Biochemist: The binder covers a patch of strands and loops on a bacterial VOC domain-containing protein.

The target is MEEGCKPSSFCHIVIPSPDLERAKLFYERIFGWRTQAYVPGEKYWFFQSGNVGGAFDGHRRPAAKSVVLVIRVHDLQRTLETIAKHGGKVIQGPGRIGEASPGHDAYFLDPNGNEMGLYSAE

The starting minibinder is SIQERPLTSNEEYEWGGLNRMLQQIRDRVRAARAAGDAAALAEERKKLRILKKVIEKKEKLYEILNPKYHEKYMKPKRAAEANNADADADN

Backbone model:
Amino acid sequence: MEEGCKPSSFCHIVIPSPDLERAKLFYERIFGWRTQAYVPGEKYWFFQSGNVGGAFDGHRRPAAKSVVLVIRVHDLQRTLETIAKHGGKVIQGPGRIGEASPGHDAYFLDPNGNEMGLYSAE
Amino acid sequence: SIQERPLTSNEEYEWGGLNRMLQQIRDRVRAARAAGDAAALAEERKKLRILKKVIEKKEKLYEILNPKYHEKYMKPKRAAEANNADADADN
């Protein structure tokens, strides 16, 4: 049994998503998230990303500068290619986090315009 | 088989979020009814019926999964349901 969300840790993440269908398709196809809309026509669709849940909120608009959430992936370059194919926009390709670190990061815009990051340990 | 376990923070948040959505829909039903807006009323009442079934199903699940949480936070809402009889009415 994995430990759940501890006090003082993230327990729900709200991602501004004026286009909920594009958000659902994008995150499910690329990252395997699970989305539950529950009520057709309501603009608050719940999702699960590993041990952390959240919602796509169709009443919120992305800000030009905001908190950046970083998603760990196995293959950073291939994920960026898939992102570009599915309506995302790569804004910074792979770079090492530091000279001594094997880890790499990259940044993209999702289809609604939210800036997101990627991390791979290799 | 379903075994008792603590709810995750996401499950607890989702329960609260669904009940907030229920209140928001009920408020829109009341507003549409007061305005005589038949189209809005029909749309919101459809959402209300769907969400009440979702909430009922989840409540039944959580009664099995975590009876203490169900007893403390889910069961006591019966008086609140009476307060919403006007919104929940079929016409």
């Amino acid at each position: 049994m994995e430990e759940g969300c501890k006090p003082s840790s993230f327990c729900h993440i709200v991602i501004p998503s004026p286009d909920l269908e594009r958000a659902k398709l994008f995150y499910e196809r690329i990252f395997g998230w699970r989305t539950q809309a529950y009520v057709p026509g309501e603009k608050y669709w719940f999702f699960q990303s590993g041990n952390v849940g959240g919602a796509f909120d169709g009443h919120r608009r992305p800000a030009a500068k905001s908190v950046v959430l970083v998603i760990r992936v196995h293959d950073l370059q291939r994920t960026l290619e898939t992102i570009a194919k599915h309506g995302g926009k790569v804004i910074q390709g792979p770079g090492r986090i530091g000279e001594a670190s094997p880890g790499h990061d990259a940044y993209f815009l999702d289809p609604n315009g939210n800036e997101m990051g990627l991390y791979s340990a290799e | 088989s379903i075994q008792e376990r603590p709810l995750t923070s996401n499950e607890e948040y989702e329960w609260g979020g669904l009940n907030r959505m229920l209140q928001q829909i009920r408020d829109r039903v009341r507003a549409a009814r007061a305005a005589g807006d038949a189209a809005a009323l029909a749309e919101e009442r459809k959402k209300l019926r769907i969400l009440k079934k979702v909430i009922e199903k989840k409540e039944k699940l959580y009664e099995i999964l975590n009876p203490k949480y169900h007893e403390k936070y889910m069961k006591p809402k019966r008086a609140a349901e009476a307060n919403n009889a006007d919104a929940d009415a079929d016409n």

Structural biologist: Its first two helices lie across that patch. Every structure and outcome here is computed rather than measured. Mutations are always in the binder, and the baseline is the best design so far.

Biochemist: If Asn10Asp, Tyr13Val and Leu18Val were the only differences from the baseline, would binding remain the same?

Structural biologist: No, it is predicted to decrease, with no reliable pose. Originally, Asn10 hydrogen-bonds to target Gln48, Tyr13 touches target His12, and Leu18 rests on target Tyr38 and Phe46. The valines may be too short.

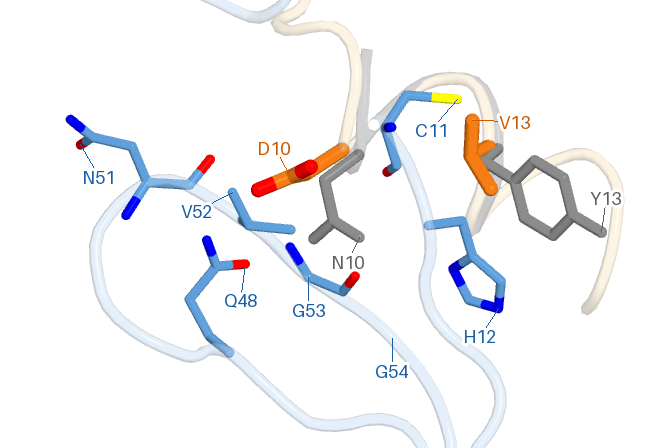
Asn10Asp and Tyr13Val overlaid on the earlier pose near target His12 and Gln48, with old side chains gray, new ones orange and target residues blue. Throughout, dashed lines are the polar contacts of just the one model drawn; some don't hold up in repeat predictions, and the text doesn't count them.

Biochemist: I'm tempted to drop Glu14Asp, Leu18Ala and Glu44Lys. Would I miss a better binder?

Structural biologist: No, predicted binding declines sharply and the pose is uncertain. Lys44 could relieve repulsion from target Glu42, but shortening Glu14 and Leu18 probably costs their hold on target Tyr38 and Phe46.

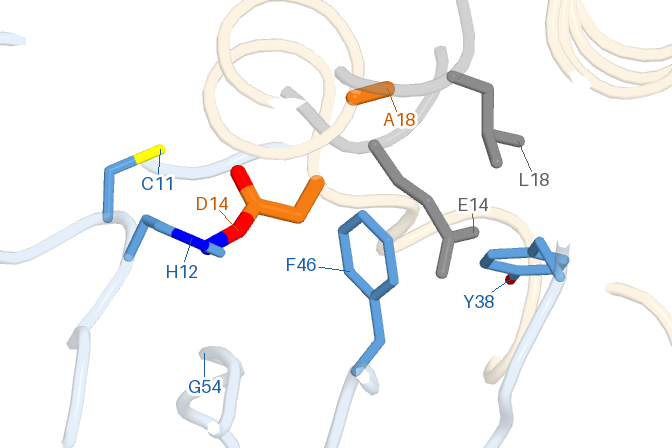
Glu14Asp and Leu18Ala beside target Tyr38 and Phe46.

Biochemist: Does Glu12Gln make the binder stickier?

Structural biologist: No, it is modelled as about equally sticky. Glu12 has no lasting contact, and the glutamine's new hydrogen bond to the backbone of target Glu3 apparently adds little.

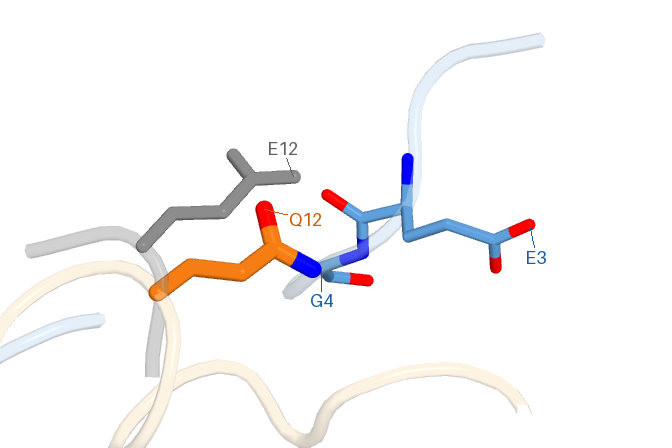
Glu12Gln near target Glu3 and Gly4.

Biochemist: How does Lys47Phe compare with the baseline in affinity?

Structural biologist: It falls short in the prediction, without a dependable pose. On helix 2, Lys47 lies against target Val39 and Gly41 and forms a salt bridge with target Glu42, which phenylalanine cannot do.

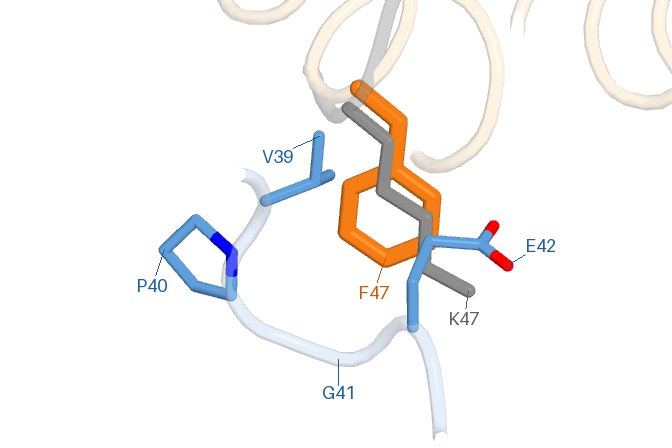
Lys47Phe beside target Val39 and Glu42.

Biochemist: Following Leu18Gly, Ile25Met and Lys47Phe, how does it bind?

Structural biologist: Far worse, by prediction, and its placement is unresolved. Besides sacrificing that salt bridge, it alters Ile25, which touches target Glu42, and removes Leu18's side chain. Glycine may also loosen helix 1.

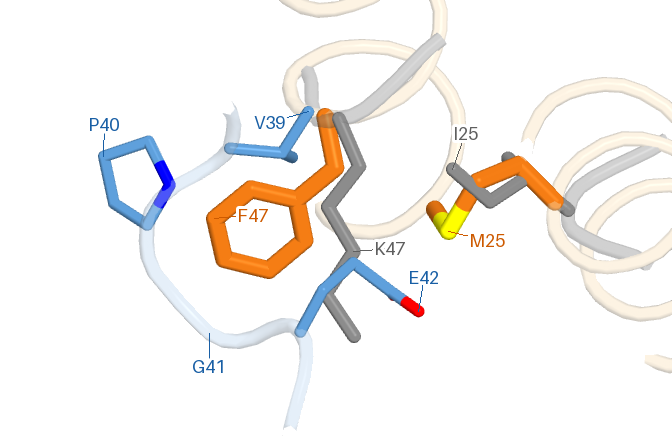
Lys47Phe and Ile25Met overlaid on the earlier pose near target Val39 and Glu42.

Biochemist: Glu14Phe, Leu18Ile and Met21Phe: good idea or bad?

Structural biologist: Neither; computed binding holds steady. Phe14 gives up the hydrogen bond to target Tyr38 but packs against target Tyr38, Val39 and Phe46. Phe21 trades target Val39 and Glu42 for Tyr44, while Ile18 loses steady contact. Gains and losses may cancel.

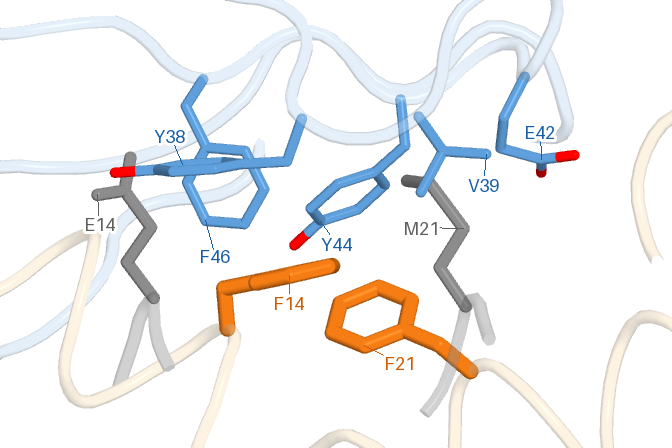
Glu14Phe and Met21Phe among target Tyr38, Tyr44 and Phe46.

Biochemist: With only Asn10Tyr, would binding stay the same?

Structural biologist: No, it is predicted to increase, making this the baseline. The hydrogen bond to target Gln48 goes, but the ring spreads over target Phe46, Phe47, Gln48 and Gly53. Broad packing seems to suit these strands better than a small amide.

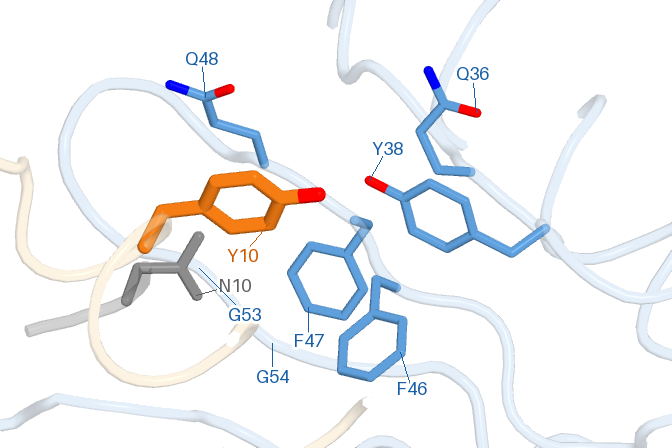
Asn10Tyr against target Phe46, Phe47, Gln48 and Gly53.

Biochemist: Would skipping Gly16Asn mean missing a better binder?

Structural biologist: No, modelled binding declines. Neither residue at this helix 1 position touches the target consistently, so contacts don't explain it.

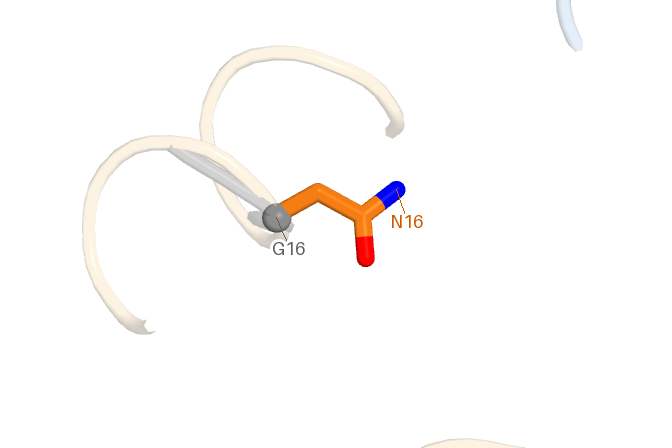
Gly16Asn, with no target residue close enough to draw.

Biochemist: Is it stickier with Leu18Ile, Lys47Ser and Lys58Phe?

Structural biologist: No, much less sticky in the prediction, with no trustworthy pose. The mutant cannot form Lys47's salt bridge or Lys58's hydrogen bond to target Tyr38. Ile18 appeared in a neutral mutant earlier, so I suspect the lysines, though nothing here separates them.

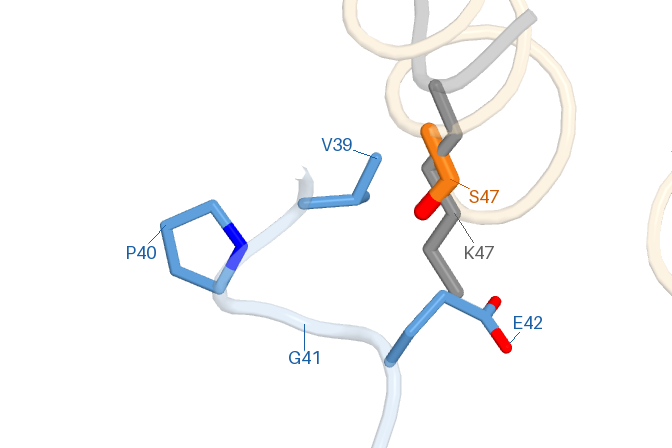
Lys47Ser near target Val39 and Glu42.

Biochemist: How does the mutant with Glu12Lys, Tyr13Glu and Leu18Phe compare?

Structural biologist: Its predicted affinity falls short. Phe18 keeps leucine's partners, and Glu13 hydrogen-bonds to target His12. However, position 12 shifts from target Cys5 toward Glu2, Glu3 and Gly4, and binder Leu7 and Ser9 lose contacts. The start of helix 1 may be seated less well.

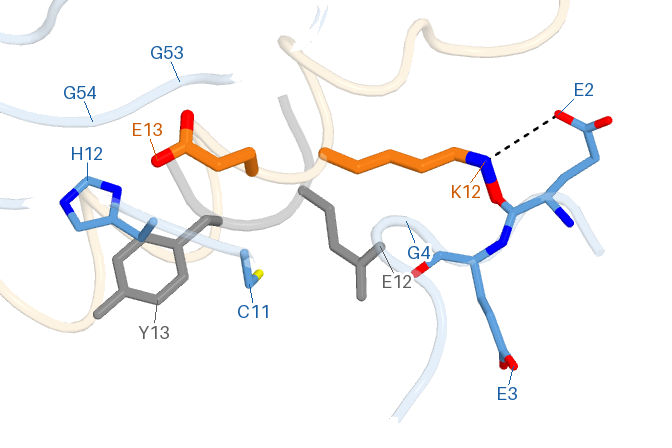
Glu12Lys and Tyr13Glu near target Glu2, Glu3 and His12.

Biochemist: And following Glu12Gln, Gly16Asn and Met21Leu?

Structural biologist: It is predicted to bind better, and all three carry forward. Gln12 lies against target Gly4 and Cys5, and Asn16 now reaches target Cys11. Leu21 exchanges target Val39 for Phe46 while keeping Glu42 and Tyr44. Leucine plausibly suits those aromatics, but it is never tested alone, and the other two, unhelpful singly, may depend on context.

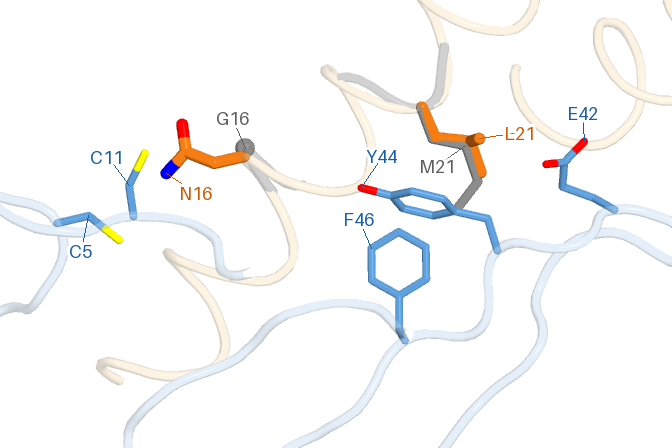
Met21Leu and Gly16Asn near target Cys11, Tyr44 and Phe46, with the old binder overlaid on the new pose.

Biochemist: Ser9Ala, Ile50Tyr and Asn84Gln: good or bad for binding?

Structural biologist: Bad; computed binding drops steeply. Ala9 loses serine's hydrogen bond to the backbone of target Asn51, Tyr50 keeps isoleucine's contacts with target Val39 and Pro40, and position 84 stays off the interface. That hardly explains so large a fall.

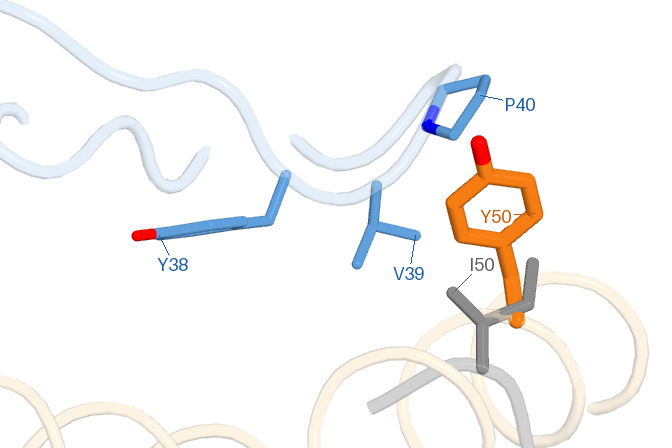
Ile50Tyr beside target Val39 and Pro40.

Biochemist: Would Ser9Ala, Arg20Ala and Asn66Asp leave binding unchanged?

Structural biologist: No, predicted binding increases, and this becomes the baseline. Ala9 still touches target Asn51, so serine's hydrogen bond looks dispensable. Ala20 only grazes target His12 and Tyr44, but removes a positive charge near target Arg60. That relief may help, although the previous mutant also loses this repulsion and fares poorly. Asp66, in a loop, makes no steady contact.

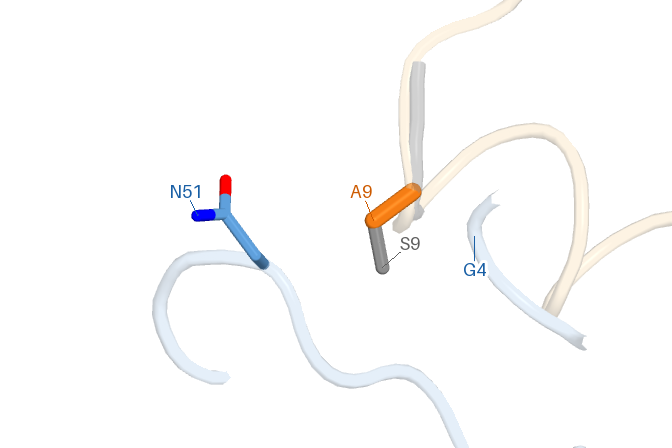
Ser9Ala near target Gly4 and Asn51.

Biochemist: I'm inclined to drop Ile50Tyr on its own. Would I miss anything?

Structural biologist: No, it is expected to bind about the same. Either side chain covers target Val39 and Pro40. The earlier steep fall may therefore reflect Asn84Gln or that particular combination.

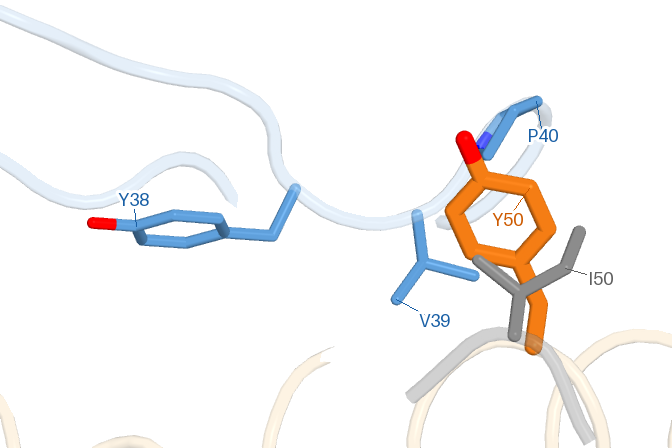
Ile50Tyr against target Val39 and Pro40.

Biochemist: Do Gln12Tyr, Tyr13Ser and Lys47Tyr make it stickier?

Structural biologist: No, far less sticky in the model. Tyr13 nestles among target Cys5, Phe10, Cys11, His12, Val52 and Gly53; serine makes new hydrogen bonds but loses most of that packing. Tyr12 gives up a hydrogen bond to the backbone of target Cys5, and Tyr47 forfeits the salt bridge. Any of these could contribute.

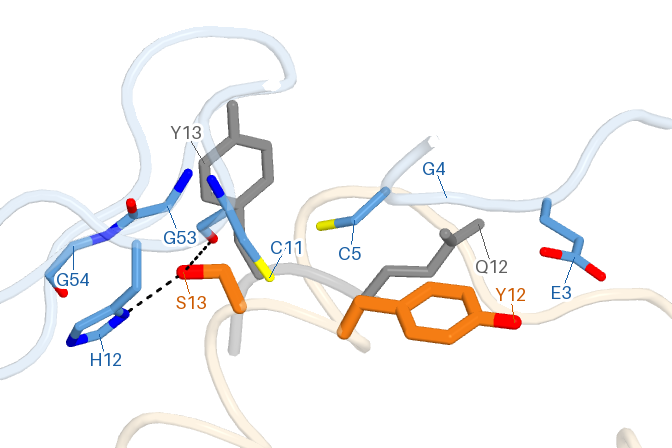
Tyr13Ser and Gln12Tyr near target Cys5, Cys11 and His12.

Biochemist: How does the mutant with Leu7Ser, Tyr13Arg and Gln24Lys compare?

Structural biologist: It falls far short in predicted affinity. Arg13 hydrogen-bonds to the backbone of target Asn51 but retains only target Cys11 from tyrosine's packing. Lys24 brings positive charge near target Arg60, and Ser7 loses a faint touch on target Glu2. Poorer packing and repulsion are both plausible causes.

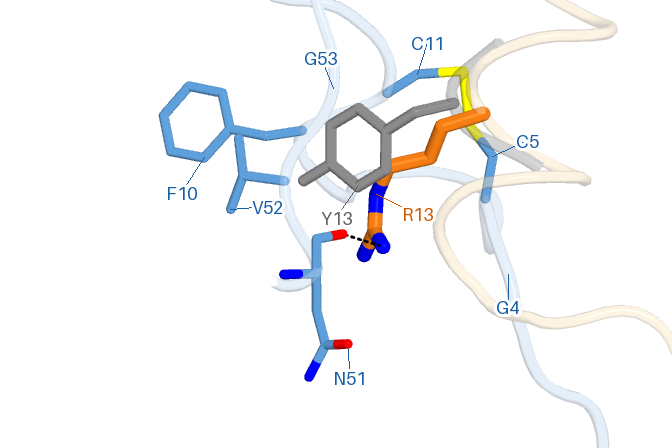
Tyr13Arg near target Cys11, Asn51 and Val52.

Biochemist: Which design is best overall?

Structural biologist: The one carrying Ser9Ala, Asn10Tyr, Glu12Gln, Gly16Asn, Arg20Ala, Met21Leu and Asn66Asp. It is predicted to bind far better than the start, with a confidently modelled interface.

Its sequence is SIQERPLTAYEQYEWNGLNALLQQIRDRVRAARAAGDAAALAEERKKLRILKKVIEKKEKLYEILDPKYHEKYMKPKRAAEANNADADADN

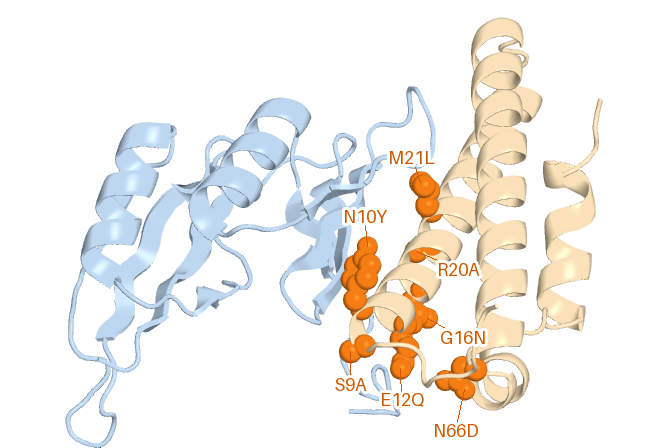
The final complex, with the target pale blue, the binder pale orange and side chains differing from the start as orange spheres.

Biochemist: So what does this target want?

Structural biologist: On helix 1, the predictions favor tyrosine at 10, over target Gln48 and Gly53, and at 13, beside target Cys11 and His12. Leucines at 18 and 21 suit the aromatic patch around target Phe46. Gln12 and Asn16 fit in that company, while position 50 accepts isoleucine or tyrosine.

They also favor keeping Arg28 and Lys47 paired with target Glu42, and Glu14 and Lys58 hydrogen-bonded to target Tyr38, though Phe14 is tolerated in one combination. Avoid replacing Tyr13 or Lys47, shrinking Leu18, or placing positive charge near target Arg60. Of these warnings, only the one about Lys47 rests on a single mutation; the others are inferred from combinations.